Designing a minibinder against nitrogen regulatory protein P-II

This site on the bacterial nitrogen regulatory protein P-II mixes nonpolar side chains with charged ones, spread over helices, strands and loops. A binder has to cover the greasy patches while leaving the nearby charges and backbone groups either paired or open to water. All structures and outcomes here are computational predictions, and none has been tested experimentally.

Target sequence: MKKIEAIIKPFKLDEVKEALQDIGIQGLSVTEVKGFGRQKGHTELYRGAEYVVDFLPKVKVEVVVQDDMVDGAIEAIVQAARTDKIGDGKIFVSPVDQAIRIRTGESGDDAI

Starting binder, a helical protein of 78 residues: GLSPEERELFEFLADVAMEAGVLALFRDGSIEKAREVFVPEAEKFARFLREQGYKKIPEFYRIAEEAFDEAMDAWRRQ

Folding the sequences together gives this model.
């Protein structure tokens, strides 16, 4: 199983949530984060803006999925979150060695 | 009109102000509260643009208000 962490624009959160639900992913967590953006070939244009916009508002969506759902989940998030503008965000995927449902003690795929 | 460079900068700052409002919307469930965050952020960016010598500040406000209203409309539909 893998943890997917998607840092996305806040106004795309509901679309991402819906897209994940549509492919059968129910449980997710959301955290407010602040992102430090990168300039791409617009250094002069963004010079003063860096001082007025210190960090970009973002949300982080976290979900743990079975290995066979990872590619579908990534595609769903990308399609829902993309605006083709600066700050669309990033997706990180990492292994999860153990998942445990606190209420029942269920583990592994049964816990997610 | 805005030049391509002006439009890119104005849209970037407008979107940042809108996204700050959207975060407040998610915390409070209130478009009024979201606007109370959005407006000061948009004013801060408008002031920055004036200080940098940009002349088309009414166009910045239009772009920012359109982005914010569109985000609020999208939230209402869901």

Each trial alters the parent sequence, meaning the best design so far, and is compared with it.

Trial 1 makes E8Q and L9E in the binder's first helix. E8 lies against target L45 and hydrogen bonds to target Y46, while L9 grazes target L45 and A49. The variant is predicted to engage the target far less strongly than the parent sequence, and it has no reliable bound structure. A weakened hydrogen bond or a new charge beside nonpolar residues could each be responsible.

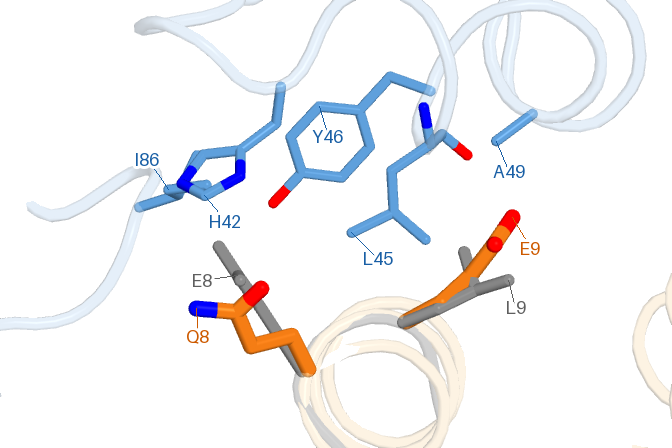
E8Q and L9E overlaid on the earlier design's pose near target L45, Y46 and A49, with old side chains gray, new ones orange and target residues blue. In every panel, a dashed line is a polar contact in that particular model; the text goes by what most predictions agree on, which may be fewer bonds.

Trial 2 pairs E8M with L13F. Binder E8 again starts out against target L45 and Y46, and binder L13 lightly touches target V52 and V53. The variant is expected to associate less readily, and its placement is uncertain. Methionine cannot replace the hydrogen bond to Y46, and phenylalanine may crowd the valines. Both trials that remove E8 fare poorly, but neither isolates it.

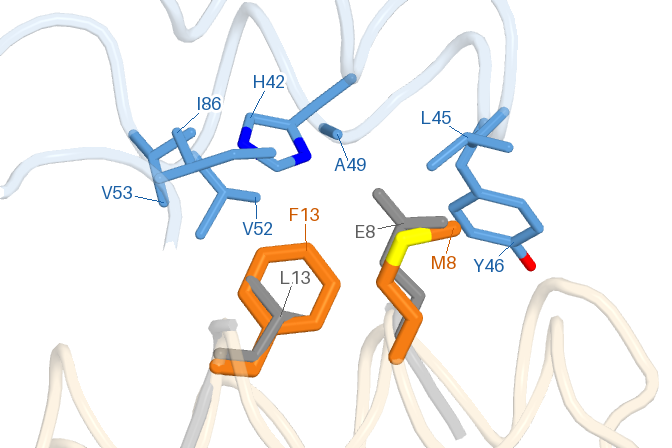
E8M and L13F near target L45, Y46, V52 and V53.

Trial 3 makes L23F in the first helix, where the leucine rests on target P10, E32 and P57. The model suggests that this substitution greatly loosens binding, leaving no dependable pose. The space between the prolines probably fits a leucine but not a larger, rigid ring.

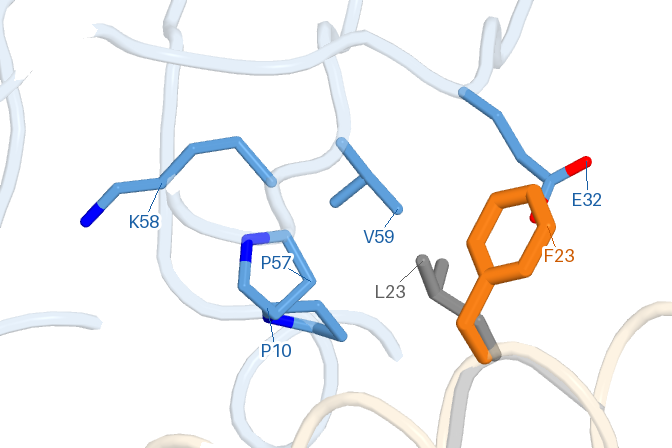
L23F overlaid on the earlier design's pose among target P10, E32 and P57.

Trial 4 combines F48Y in the binder's second helix with A71G in its third. F48 covers target G48, A49 and V52, and A71 just reaches target F11. Modeling suggests that the binder retains about the same affinity. The tyrosine keeps the ring's contacts and adds a hydrogen bond to the backbone of target A49, while the glycine makes no lasting contact. An exposed hydrogen bond may be worth little, since it replaces one to water. The parent sequence stays.

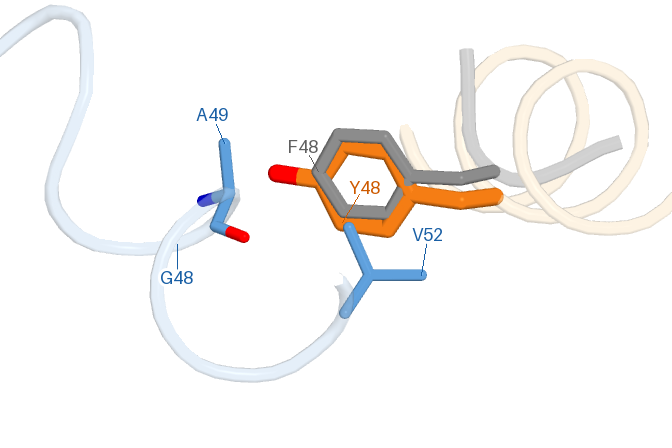
F48Y beside target G48, A49 and V52.

Trial 5 makes V22L and A71I. Binder V22, in the first helix, sits on target P10 and F11, and binder A71 skims the same F11. With these substitutions the binder is predicted to bind much less strongly, and it finds no convincing position. Enlarging two side chains around one target ring may overfill the space.

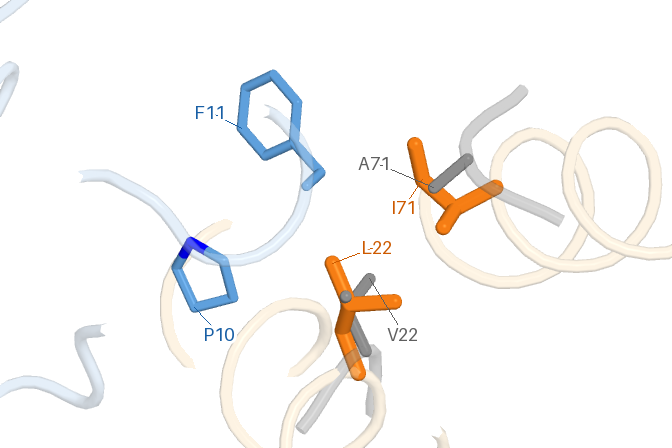
V22L and A71I around target P10 and F11.

Trial 6 makes F45K in the second helix and Q78N at the binder's C-terminus. F45 lies over target V52 and V53, and Q78 brushes target D14. For predicted binding, the pair is harmful. The lysine leaves the valines and only grazes target D54, while the asparagine still brushes D14. Binder F12 and V16 lose target V53 and binder V22 loses target F11, although binder F48 gains target Y51. Disruption of the nonpolar cluster around the valines seems the likeliest cause.

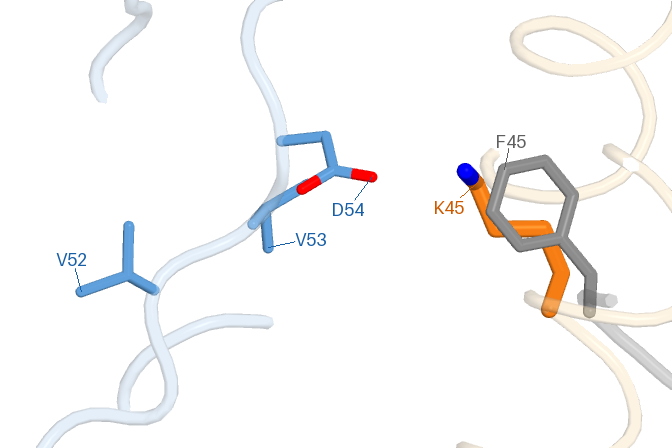
F45K near target V52, V53 and D54.

Trial 7 makes D15G and A20I in the first helix. D15 forms a salt bridge with target K85, and A20 only just meets target P57. The variant is predicted to engage the target about as strongly as the parent sequence, which is kept. The salt bridge disappears, and the isoleucine settles against P57. Either both changes matter little, or better packing offsets the lost charge pair and glycine's cost to the helix.

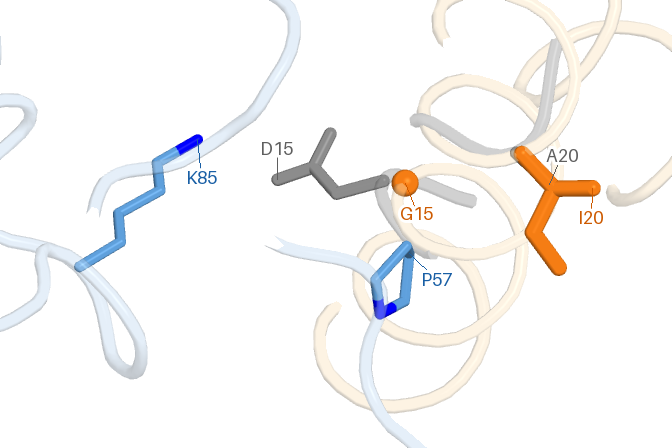
D15G and A20I with target K85 and P57.

Trial 8 makes E19Y. This first-helix glutamate contacts target K9, P10, F11 and P57 and hydrogen bonds to the backbone of F11. The variant is expected to associate far less readily, and no trustworthy complex emerges. Tyrosine is probably too large to fit here while reaching the same backbone group.

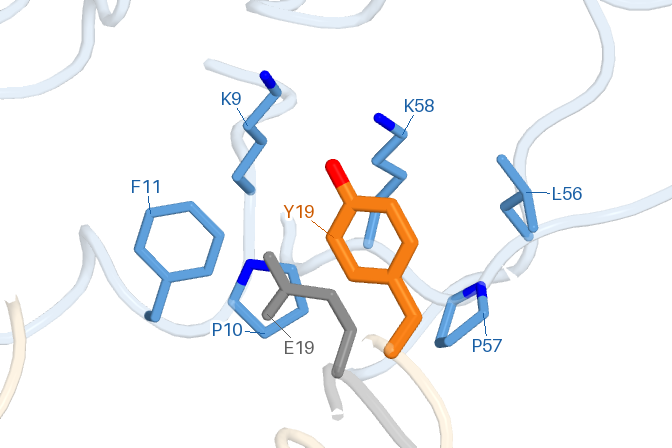
E19Y among target K9, P10, F11 and P57.

Trial 9 makes F12E in the first helix, where the ring nestles among target Y46, V53, L56 and I86. The model suggests much looser binding, with no well-defined pose. The likely reason is that a carboxylate fills this hydrophobic pocket poorly and must shed water to enter it.

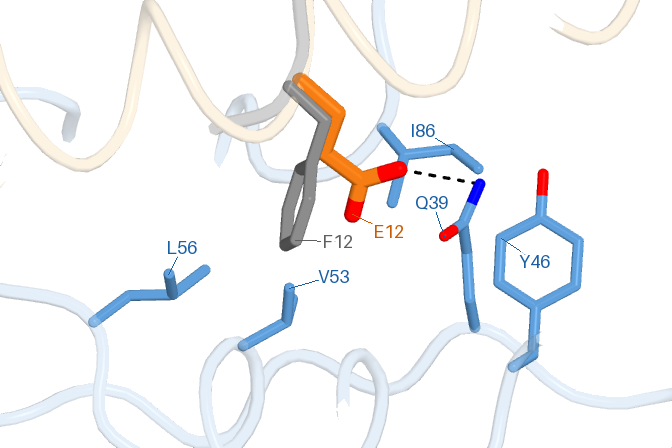
F12E among target Y46, V53, L56 and I86.

Trial 10 makes E19N, replacing the binder glutamate that touches target K9, P10, F11 and P57 and bonds to the F11 backbone. Modeling suggests that the binder gains affinity. The asparagine keeps that hydrogen bond and both proline contacts but no longer packs against K9 or F11. Binder V16 now reaches target P57, and binder D15 loses its salt bridge to target K85. A short, neutral amide plausibly satisfies the backbone without burying a charge. This variant becomes the parent sequence.

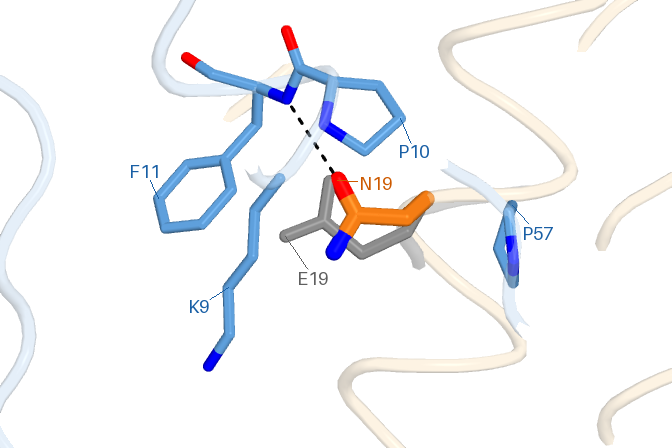
E19N among target K9, P10, F11 and P57.

Trial 11 combines R27N in the first helix with Y54W in a binder loop. R27 forms a salt bridge with target E32, and Y54 has a glancing contact with target L45. The edited binder is predicted to bind less strongly. The asparagine still hydrogen bonds to E32, and the tryptophan lies more fully on L45. The added packing may not repay the lost charge pair, though either substitution could be at fault.

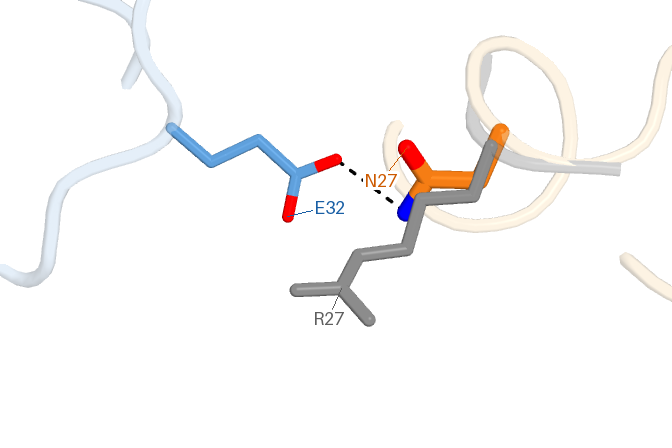
R27N beside target E32.

Trial 12 makes E11I and F48Y. Binder E11, in the first helix, pairs with target K85 in this parent sequence, and binder F48 covers target G48, A49 and V52. The combination is unfavorable for predicted binding. The isoleucine only leans on K85, the tyrosine keeps its packing and hydrogen bonds to the backbone of target G48 and A49, and binder E5 loses target L45. Since F48Y is tolerated in trial 4, the lost salt bridge is the more likely culprit, although the backgrounds differ.

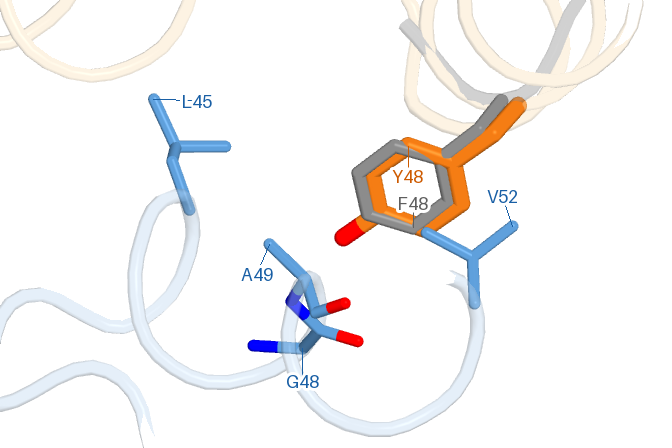
F48Y near target L45, G48, A49 and V52.

Trial 13 makes M18V in the first helix and K44Y in the second. M18 rests on target F11, and K44 on target V52. The variant is predicted to engage the target far less strongly, and its bound position is unresolved. Valine may be too short to reach F11, and tyrosine may fit beside V52 less well than a flexible lysine does.

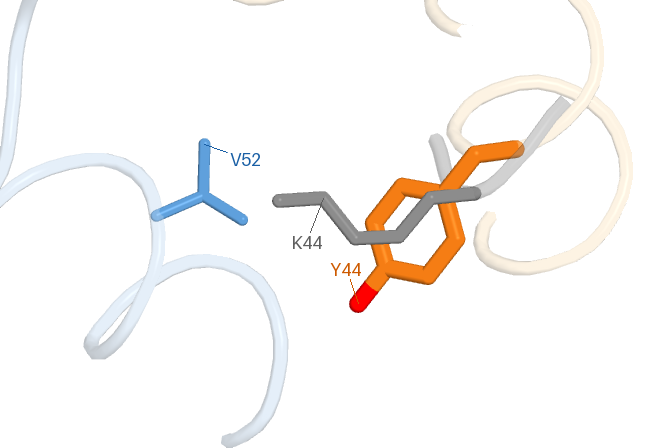
K44Y beside target V52.

Trial 14 makes A20I and Q78K. Binder A20 is at the edge of target P57, and binder Q78 now touches and hydrogen bonds to target D14. The variant is expected to associate more readily than the parent sequence. The isoleucine packs against P57, the lysine stays on D14 without the hydrogen bond, and binder E5 loses target L45. Fuller cover of the proline may help, as may a positive charge near target D14, E15 and E18, although no salt bridge appears. Neither substitution is tested alone, and both pass into the new parent sequence.

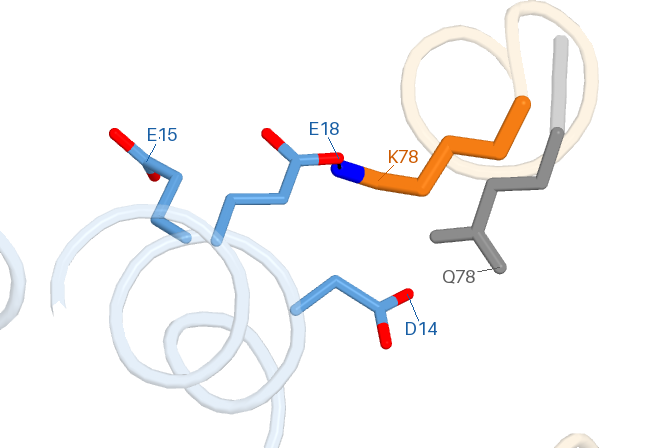
Q78K near target D14, E15 and E18.

Trial 15 makes F45Y, at the binder ring lying over target V52 and V53. The model suggests essentially unchanged binding, so the substitution is not kept. Tyrosine covers both valines, and binder D15 gains a salt bridge to target K9. Set beside trial 6, this suggests that the ring matters and a hydroxyl is tolerated.

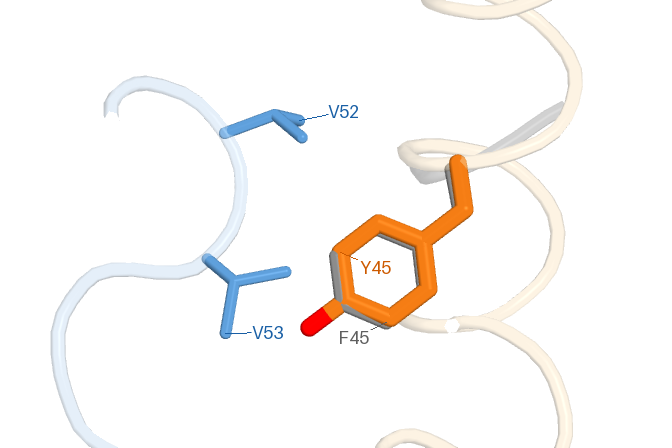
F45Y over target V52 and V53.

Trial 16 pairs F45Y with R76A. Binder F45 sits on target V52 and V53, while R76, in the third helix, has no persistent target contact. Modeling suggests that affinity stays about level. The tyrosine again covers the valines and the alanine makes no steady contact, consistent with position 76 lying outside the interface. Neither substitution is carried forward.

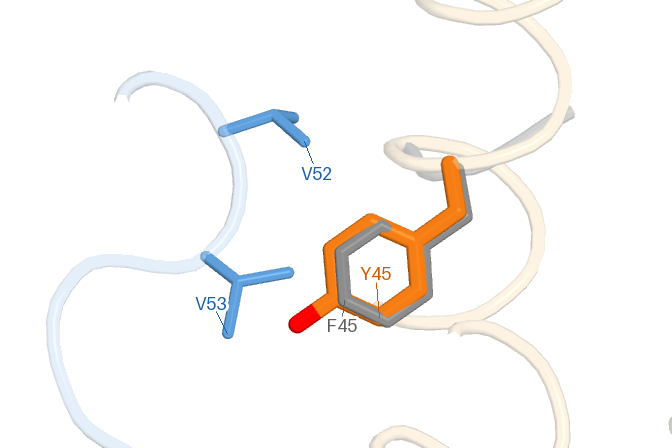
F45Y against target V52 and V53.

Trial 17 makes A71V, where the third-helix alanine skims target F11. The binder is predicted to bind about as strongly as before, and the parent sequence stands. The valine packs against F11 and binder E5 regains target L45, and these contacts do not explain the lack of gain. Modest extra bulk appears acceptable here, which points to V22L or the larger isoleucine as the trouble in trial 5.

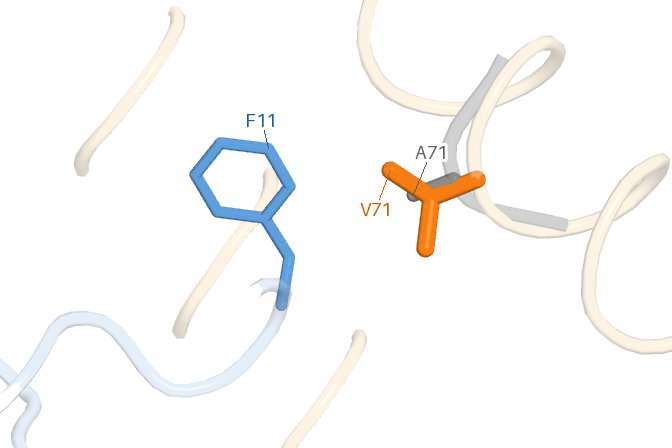
A71V beside target F11.

The best design overall comes from trial 14 and carries E19N, A20I and Q78K. It is predicted to bind far better than the starting binder, with a confidently modeled interface.

Final binder: GLSPEERELFEFLADVAMNIGVLALFRDGSIEKAREVFVPEAEKFARFLREQGYKKIPEFYRIAEEAFDEAMDAWRRK

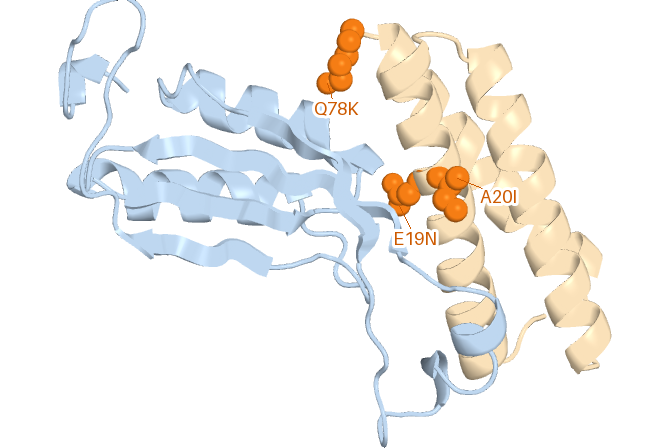
The whole final complex, with the target pale blue, the binder pale orange and side chains that differ from the start as orange spheres.

The predictions favor a binder whose first helix carries most of the interface. They support a phenylalanine at binder position 12, against target Y46, L56 and I86, and a small neutral amide at 19 that bonds to the backbone of target F11. Around these, binder V16, M18, I20, V22, L23 and F26 provide nonpolar cover for target P10, F11, L13, V53 and P57. On the second helix, either phenylalanine or tyrosine appears to suit binder positions 45 and 48, over the target stretch from G48 to V53.

With less certainty, since the evidence comes from paired substitutions, the predictions favor keeping binder E8, pairing binder E11 with target K85 and binder R27 with target E32, and placing a lysine at 78 near target D14. They argue against charge at binder position 12 and probably 45, aromatic rings at 19 and 23, and simultaneous enlargement of 22 and 71.